# Side-chain requirements of a nanobody against a DUF3572 protein

One helical alanine stood out on the target surface, because the starting nanobody reached its backbone with hydrogen bonds from both the framework and the third complementarity-determining region (CDR3). It belongs to a DUF3572 domain-containing protein from a Hyphomicrobiales bacterium, and the sequence used may represent a single domain. The structures and outcomes reported here were all computed, and no affinity was measured.

Target sequence: MKVVNRLKVPRTKSGLNFQEAETVGAAGFSFLASEPEYFSRFASITGIDLSDVAETAGTREFLGGVLEYLMNDESLLLSFCQNNNFQPASVRSAQLILSGNNSEH

Starting nanobody (VHH, 118 residues): QVQLQESGGGLVQAGGSLRLSCAASAASSGLIAMGWYRQAPGKERAAAAAAIGPNVVLAADSVKGRFTISRDNAKNTVYLQMNSLKPEDTAVYYCAADYFDDTVKRYWGQGTQVTVSS

This is the structural model for those sequences.
């Protein structure tokens, strides 16, 4: 009897698809919005206001910018990853996909 | 499919108050933001206030201090308390909700008219 082992083979490529990258980005935004001080600092540093959020919050560019911001603050990034069970490498991959800068085309 | 039900609009004299409410029909899973937009006659629709995640609220400079957005996360409902209303606040007010389920999607209410008379 022959058993197909596809489900047991580990993924040898560590890549996110686009939907997975958007999930990470949306989680990053929700994390920044979880505490007023997180969001206030994010908005102050990036210059984002209500109009920017209203027009762009669902876009790849905006979500990629959120992840880029998190990646520039190691303590905040690690808190994000711990709270959401992400690996930091996955956050980097998601950011690259959302910015359109994924070198692994 | 998400449906938004708005209520609370109407006619009010300048200096008066109104409270808008908007309830979203979907479960709370995936909801990332709710907000109020308004479109005055002859103008483009613009964001007036937003509630982002559980604890962040934003308001446009033109309404800051007069409008307060709040959210009941358990009910997926957002409220807009509008105080010290002015004739320039006259507009159709739209509720919007942003959900993430595979992609970010924005859903709109039907709009409710707010008219502020002198």
């Amino acid at each position: 009897m022959k058993v197909v082992n596809r489900l047991k083979v580990p993924r040898t490529k560590s890549g996110l698809n686009f939907q997975e990258a958007e999930t990470v980005g949306a989680a990053g935004f929700s994390f920044l919005a979880s505490e007023p001080e997180y969001f206030s600092r994010f908005a102050s540093i990036t210059g984002i206001d209500l109009s920017d959020v209203a027009e762009t919050a669902g876009t790849r560019e905006f979500l990629g910018g959120v992840l880029e911001y998190l990646m520039n603050d190691e303590s905040l990034l690690l808190s994000f990853c711990q709270n959401n069970n992400f690996q930091p490498a996955s956050v980097r991959s998601a950011q690259l996909i959302l910015s359109g800068n994924n070198s692994e085309h | 499919q998400v449906q938004l039900q708005e209520s609370g609009g109407g006619l009010v004299q300048a200096g008066g108050s109104l409270r808008l409410s908007c309830a979203a029909s979907a479960a709370s899973s995936g909801l990332i933001a709710m907000g109020w937009y308004r479109q005055a006659p002859g103008k483009e629709r613009a964001a007036a206030a937003a509630a982002i995640g559980p604890n962040v609220v934003l308001a446009a400079d033109s309404v800051k201090g007069r409008f307060t957005i709040s959210r009941d996360n358990a009910k997926n409902t957002v409220y807009l308390q509008m105080n010290s209303l002015k004739p320039e606040d006259t507009a159709v007010y739209y509720c919007a909700a942003d959900y993430f389920d595979d992609t970010v999607k924005r859903y709109w209410g039907q709009g409710t008219q707010v008219t502020v008379s002198s």

Residues are numbered sequentially along each chain, without an antibody numbering scheme. In the starting model, binder Tyr37 and Arg106 made the hydrogen bonds to the alanine, target Ala54. CDR2 lay against target Pro36, Phe39, Leu50 and Val53, while binder Phe100 in CDR3 rested on target Ala26. Every substitution below was made in the binder, and each variant was built on and compared with the running best, initially the starting design.

## 1. Ile52Tyr

Ile52Tyr in CDR2 weakened predicted binding. The isoleucine had packed against target Phe39 and Val53, whereas the tyrosine variant could not be placed with confidence. A bulky ring with a polar tip may fit poorly between these hydrophobic residues, although the uncertain model could not confirm this.

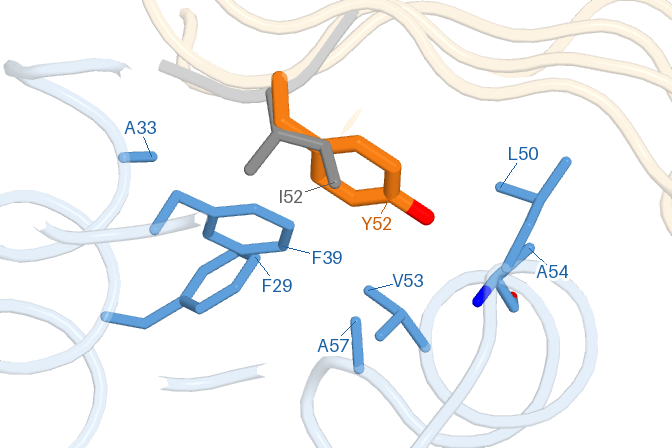
Ile52Tyr near target Phe29, Phe39 and Val53, with the old side chain in gray, the new one in orange and target residues in blue. Each close-up shows one of several predicted models, with close polar atoms joined by dashes; the text goes by what most predictions agree on, which may be fewer bonds.

## 2. Ile52Thr

Predicted binding was also weaker with Ile52Thr, and the position of the nanobody was again uncertain. Threonine is branched like isoleucine but is shorter and carries a hydroxyl, so it probably offered less nonpolar surface to target Phe39 and Val53.

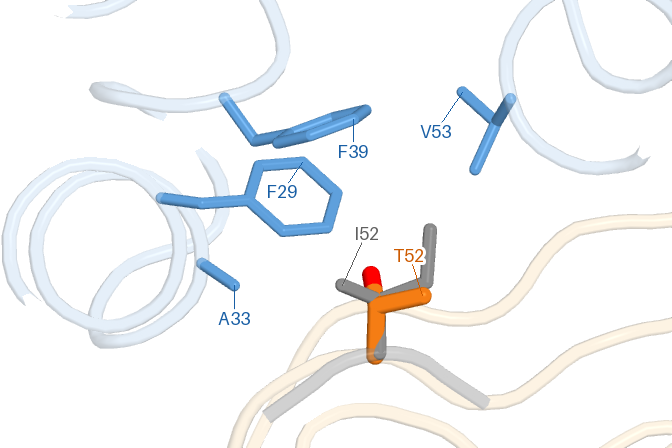
Ile52Thr, laid onto the earlier design's pose, with target Phe29, Ala33, Phe39 and Val53.

## 3. Val104Asn

The CDR3 substitution Val104Asn gave weaker predicted binding. The valine had only grazed target Gly58, and the asparagine variant yielded no reliable complex. So slight a contact did not explain the loss, which might instead have reflected a change in loop shape.

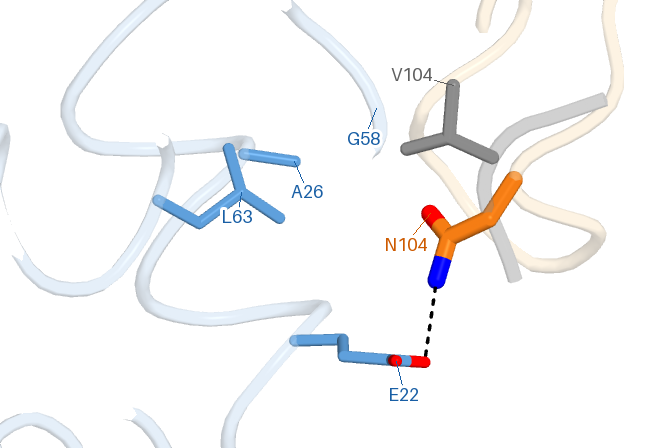
Val104Asn with target Glu22, Ala26, Gly58 and Leu63.

## 4. Ile52Gln

With Ile52Gln, binding was predicted to be weaker. The isoleucine's packing on target Phe39 and Val53 gave way to an unresolved binding mode. Tyrosine, threonine and glutamine differ widely in size but each brings a polar group, suggesting that this position preferred a purely nonpolar side chain.

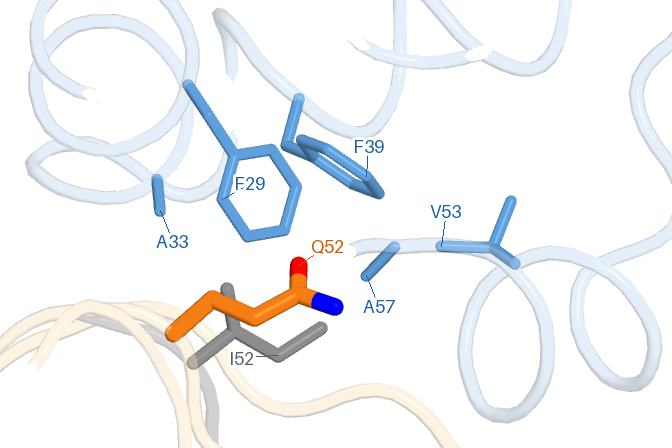
Ile52Gln with target Phe29, Ala33, Phe39 and Val53.

## 5. Ala33Tyr

Ala33Tyr in CDR1 strengthened predicted binding. The alanine had made no persistent contact with the target, but the tyrosine reached target Val53 and packed against it. Its ring probably covered hydrophobic surface that a methyl group could not reach. This variant became the running best.

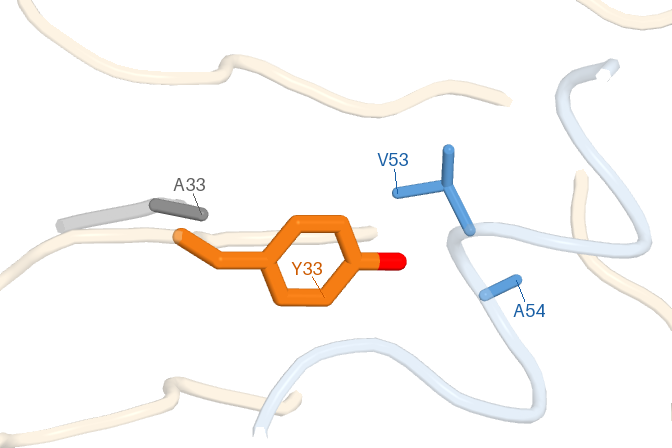
Ala33Tyr beside target Val53 and Ala54.

## 6. Asp102Asn

Asp102Asn in CDR3 left predicted binding essentially unchanged. Both side chains lay against target Gln19, so the negative charge appeared to matter little in this contact. The running best retained aspartate.

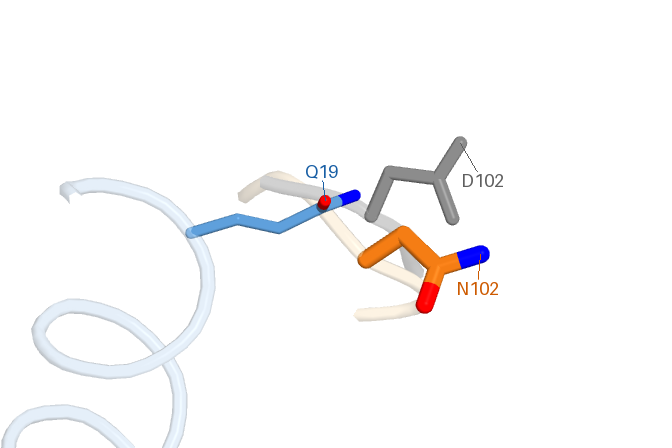
Asp102Asn beside target Gln19.

## 7. Asp102Ser

Predicted binding stayed about the same with Asp102Ser. The shorter serine merely brushed target Gln19 and Glu22, where aspartate had packed on Gln19. That packing therefore seemed dispensable, but serine offered no advantage and was not kept.

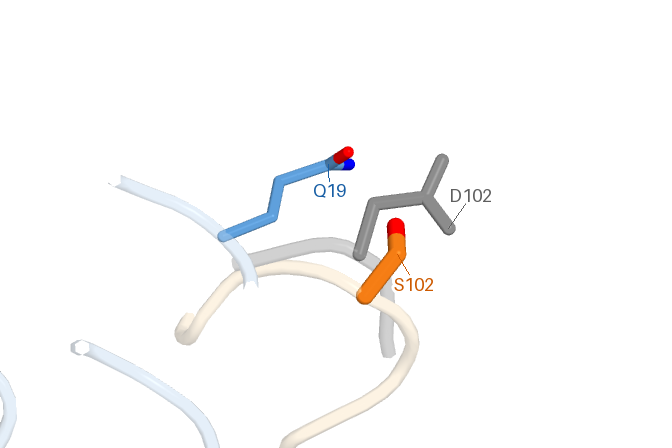
Asp102Ser beside target Gln19.

## 8. Asp98Leu

Stronger predicted binding followed Asp98Leu in CDR3. The aspartate had scarcely reached the target loop residues Ala57 and Gly58, whereas leucine packed on both. Binder Arg106 also gained a hydrogen bond to the backbone of target Ala57. These small loop residues offer no positive charge to a carboxylate, and a nonpolar side chain probably covered them at a lower cost in desolvation. Leu98 joined Tyr33 in the running best.

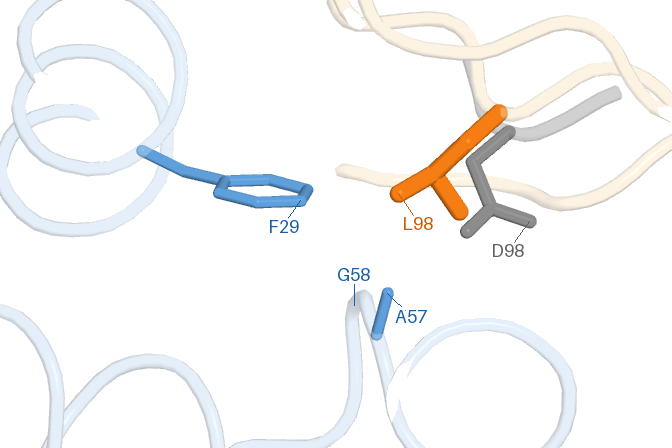
Asp98Leu with target Phe29, Ala57 and Gly58.

## 9. Thr103Ser

Thr103Ser in CDR3 made no appreciable difference to predicted binding. Threonine had formed a hydrogen bond with target Glu22, while serine kept only a marginal contact with it. The bond apparently contributed little, perhaps because water could replace it. Threonine remained in the running best.

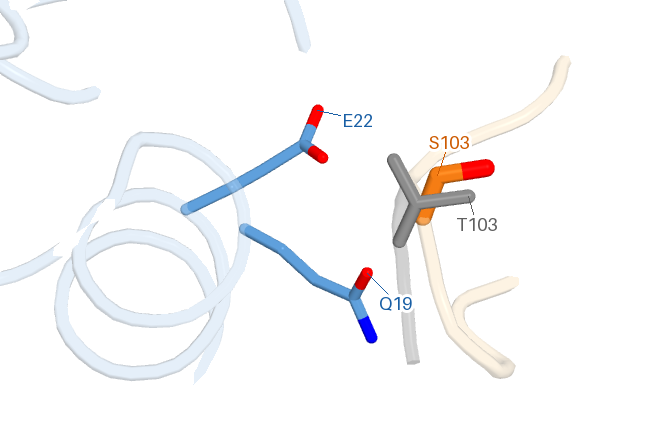
Thr103Ser with target Gln19 and Glu22.

## 10. Phe100Tyr

With Phe100Tyr in CDR3, predicted binding was comparable to that of the running best. Phenylalanine had packed on target Val4, Thr23 and Ala26. Tyrosine kept the Thr23 and Ala26 contacts and added a hydrogen bond to Thr23, but no longer packed on Val4. The gain and loss may have cancelled, and the substitution was not retained.

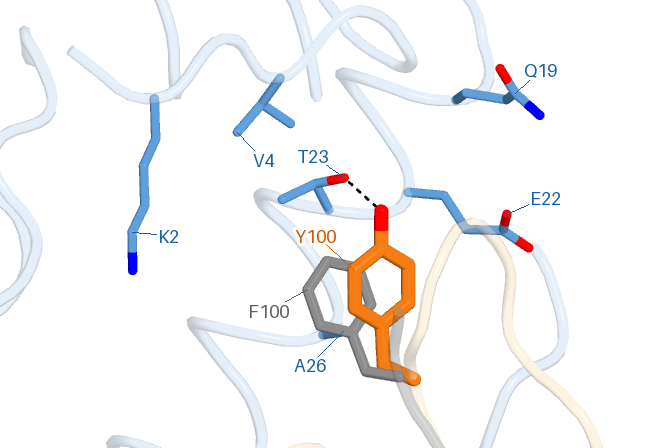
Phe100Tyr with target Val4, Glu22, Thr23 and Ala26.

## 11. Arg106Lys

Arg106Lys in CDR3 neither strengthened nor weakened predicted binding noticeably. Arginine had formed hydrogen bonds to the backbone of target Ala54 and Ala57, and lysine preserved only the bond to Ala54. Either basic side chain thus seemed adequate, with the Ala57 bond adding little. Arginine stayed in place.

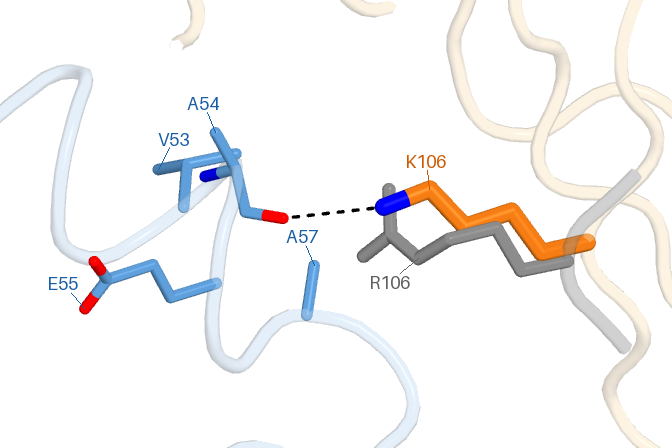
Arg106Lys with target Ala54, Glu55 and Ala57.

## 12. Tyr33Lys

Tyr33Lys made predicted binding much weaker. The tyrosine had rested on target Val53, and with lysine no dependable pose emerged. A flexible, charged side chain was presumably a poor replacement for a ring against this nonpolar surface, though the uncertain structure left the mechanism open.

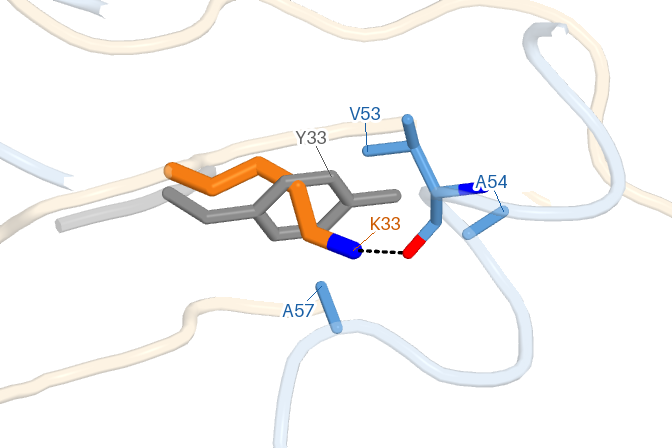
Tyr33Lys with target Val53, Ala54 and Ala57.

## 13. Ala50Leu

Predicted binding became much stronger with Ala50Leu in CDR2. The alanine had been at the edge of contact with target Leu50, whereas the new leucine packed against target Leu50, Val53 and Ala54. It probably filled a gap over the hydrophobic face of that helix.

The surrounding interface also adjusted. Binder Tyr33 gained a hydrogen bond to the backbone of target Ala54, binder Leu58 met target Val53, and binder Phe100 met target Glu22. In exchange, binder Leu98 left target Gly58, and the hydrogen bonds from binder Thr103 to target Glu22 and from binder Arg106 to target Ala57 disappeared. Variants 9 and 11 had already suggested that those bonds were expendable. The substitution was carried into the running best.

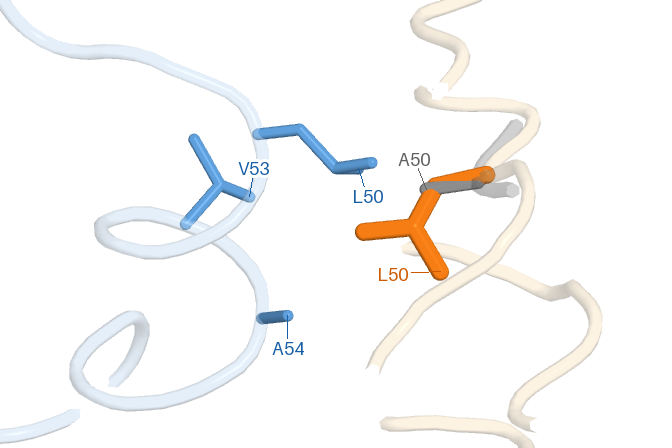
Ala50Leu with target Leu50, Val53 and Ala54.

## 14. Ile32Leu

The CDR1 substitution Ile32Leu had little effect on predicted binding. Both isomers packed on target Phe29, which seemed indifferent to their branching. Binder Ile52 lost its contact with target Ala33, and binder Asn55 its hydrogen bond to the backbone of target Ser34, without evident cost. The running best kept Ile32.

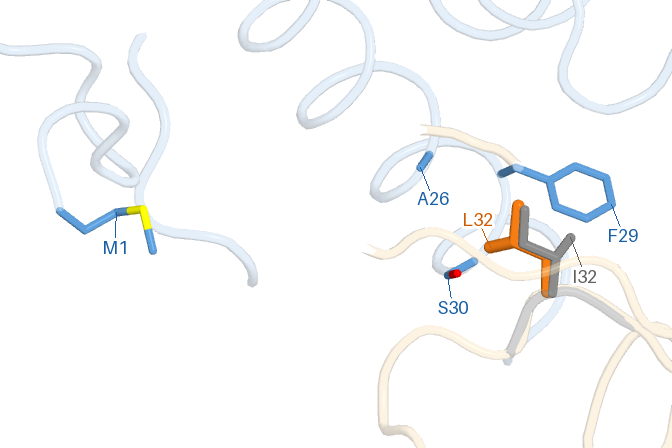
Ile32Leu with target Ala26, Phe29 and Ser30.

## 15. Leu98Asp

Leu98Asp, a return to the starting residue, gave far weaker predicted binding. Leucine had packed on target Ala57, while aspartate found no stable partner. Although binder Ile52 gained contact with target Val53, binder Tyr33 and Tyr37 both lost their hydrogen bonds to the backbone of target Ala54. The unpaired charge may therefore have disturbed the interface beyond its own position.

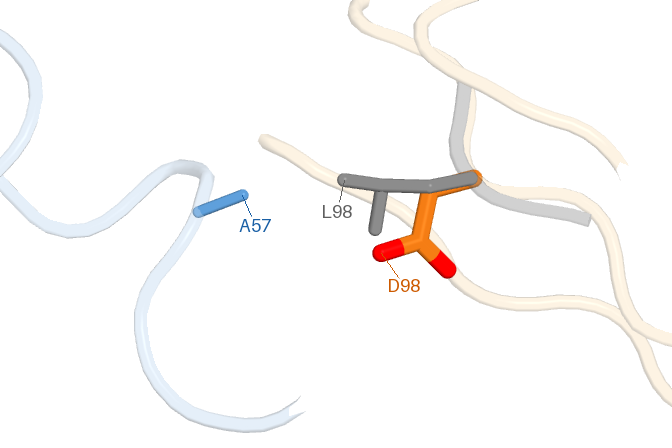
Leu98Asp beside target Ala57.

## 16. Leu98Gly

Binding was predicted to weaken with Leu98Gly. Removing the side chain abolished the packing on target Ala57. Binder Phe100 exchanged target Thr23 for Gly58 and Leu63, binder Val56 gained target Pro36, and binder Asn55 lost its bond to the backbone of target Ser34. The penalty was smaller than with aspartate, which suggested that losing leucine's packing was costly and that introducing a negative charge added to the cost.

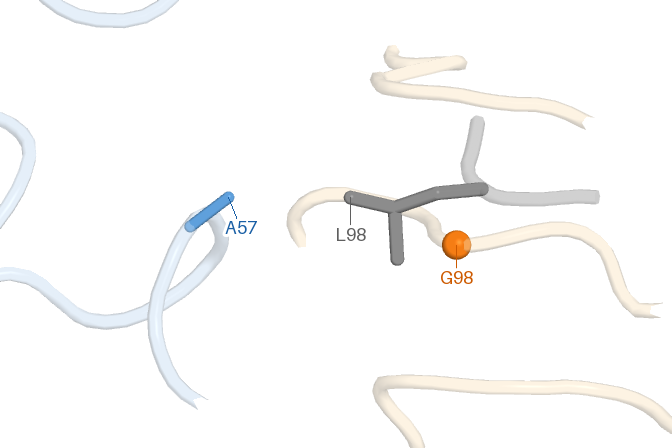
Leu98Gly beside target Ala57.

## 17. Ile52Leu and Phe100Thr

Together, Ile52Leu and Phe100Thr produced stronger predicted binding. In CDR2, isoleucine had packed on target Phe29, Ala33 and Phe39, and leucine retained the two phenylalanines. In CDR3, phenylalanine had covered target Glu22, Thr23 and Ala26, whereas threonine only skimmed Ala26. Elsewhere, binder Val56 packed on target Pro36, binder Leu98 regained target Gly58, and binder Thr103 again bonded to target Glu22. The bond from binder Asn55 to the backbone of target Ser34 was lost.

Leucine preserved the nonpolar character of position 52, and the smaller threonine may have let CDR3 settle differently. Neither substitution was tested alone, so the gain could not be assigned to either. Both entered the running best.

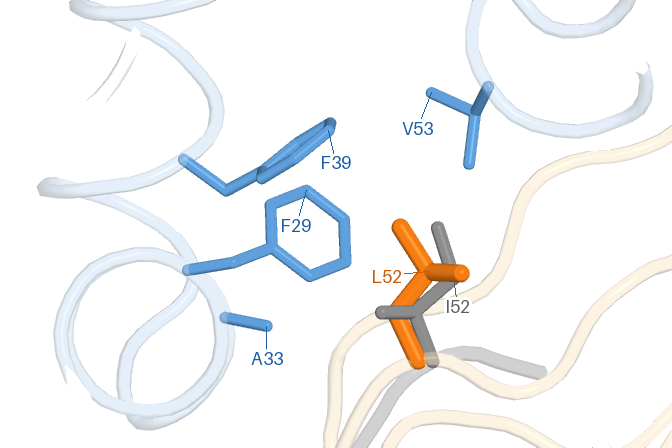
Ile52Leu with target Phe29, Ala33, Phe39 and Val53.

## 18. Tyr33Lys and Asp101His

Combining Tyr33Lys with Asp101His weakened predicted binding greatly. Lysine replaced the tyrosine's packing on target Val53 with hydrogen bonds to the backbone of target Val53 and Ala54. At position 101 in CDR3, neither aspartate nor histidine made a lasting contact. Binder Leu52 gained target Val53, but binder Leu98 lost target Gly58, and binder Thr103 and Val104 lost their respective hydrogen bond and packing with target Glu22.

Lysine alone had been similarly damaging in variant 12, making it the likelier cause, although a contribution from histidine could not be excluded. The new hydrogen bonds did not rescue the variant, which was set aside.

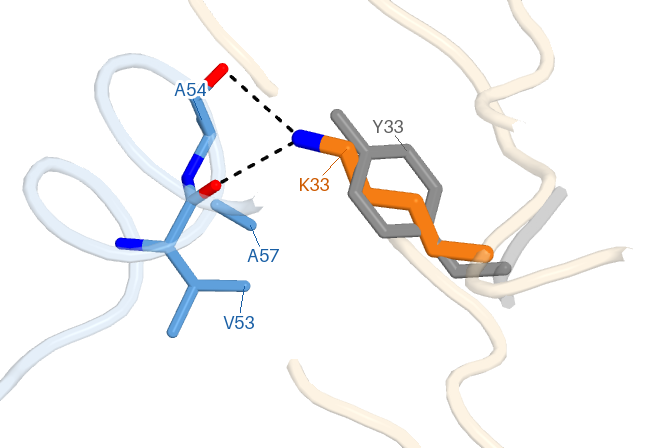
Tyr33Lys with target Val53, Ala54 and Ala57.

## 19. Leu50Asn and Asn55Tyr

The CDR2 pair Leu50Asn and Asn55Tyr led to much weaker predicted binding. Asparagine at binder position 50 formed a hydrogen bond to the backbone of target Leu50 but gave up the packing on target Leu50, Val53 and Ala54. Tyrosine at position 55 lay on target Pro36, as asparagine had.

The nanobody also shifted. Binder Ala47 moved from target Leu50 to Ser51, binder Leu58 left target Val53, and binder Leu98 left target Gly58. New contacts arose between binder Tyr33 and target Ala54, and between the backbone of binder Asp102 and target Thr23. Given variant 13, the loss of the leucine was a plausible cause, but the effects of the two substitutions were not separated.

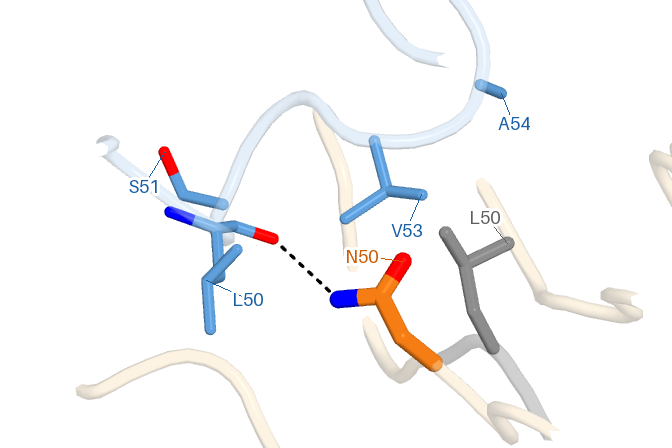
Leu50Asn with target Leu50, Ser51, Val53 and Ala54.

## The final design and the preferences of the site

Variant 17 was the best design overall, carrying Ala33Tyr, Ala50Leu, Ile52Leu, Asp98Leu and Phe100Thr. Its interface was modelled with confidence, and its predicted binding was far stronger than that of the starting nanobody.

Final sequence: QVQLQESGGGLVQAGGSLRLSCAASAASSGLIYMGWYRQAPGKERAAAALALGPNVVLAADSVKGRFTISRDNAKNTVYLQMNSLKPEDTAVYYCAALYTDDTVKRYWGQGTQVTVSS

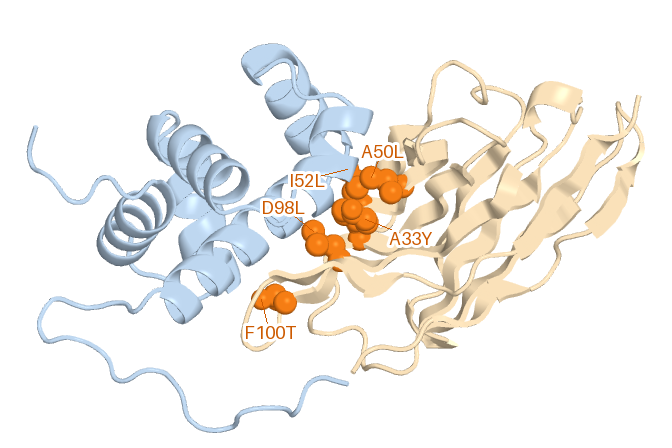
The final complex, with the target in pale blue, the binder in pale orange and the side chains that differ from the start as orange spheres.

The predictions favored broad nonpolar coverage of target Leu50, Val53, Ala54 and the adjoining loop. The clearest support was for leucine at binder position 50 against the helix, tyrosine at 33 over target Val53, and leucine at 98 over target Ala57 and Gly58. Position 52 favored isoleucine or leucine against target Phe29 and Phe39, and either residue served at position 32 beside target Phe29. Binder Ala47, Val56 and Leu58 extended this hydrophobic surface but were never varied.

Binder Tyr37 and Arg106 held the backbone of target Ala54 in both the starting and final models, and lysine was an acceptable alternative at 106. The CDR3 positions facing target Gln19, Glu22 and Ala26 were more permissive: small polar residues served at 102 and 103, and position 100 did not need a ring, at least alongside Leu52.

The predictions disfavored tyrosine, threonine or glutamine at 52, lysine at 33, aspartate or glycine at 98 and, for unclear reasons, asparagine at 104. Asparagine at 50 was also suspect, though tested only in a pair. Overall, they favored keeping the hydrophobic packing intact over trading it for additional hydrogen bonds.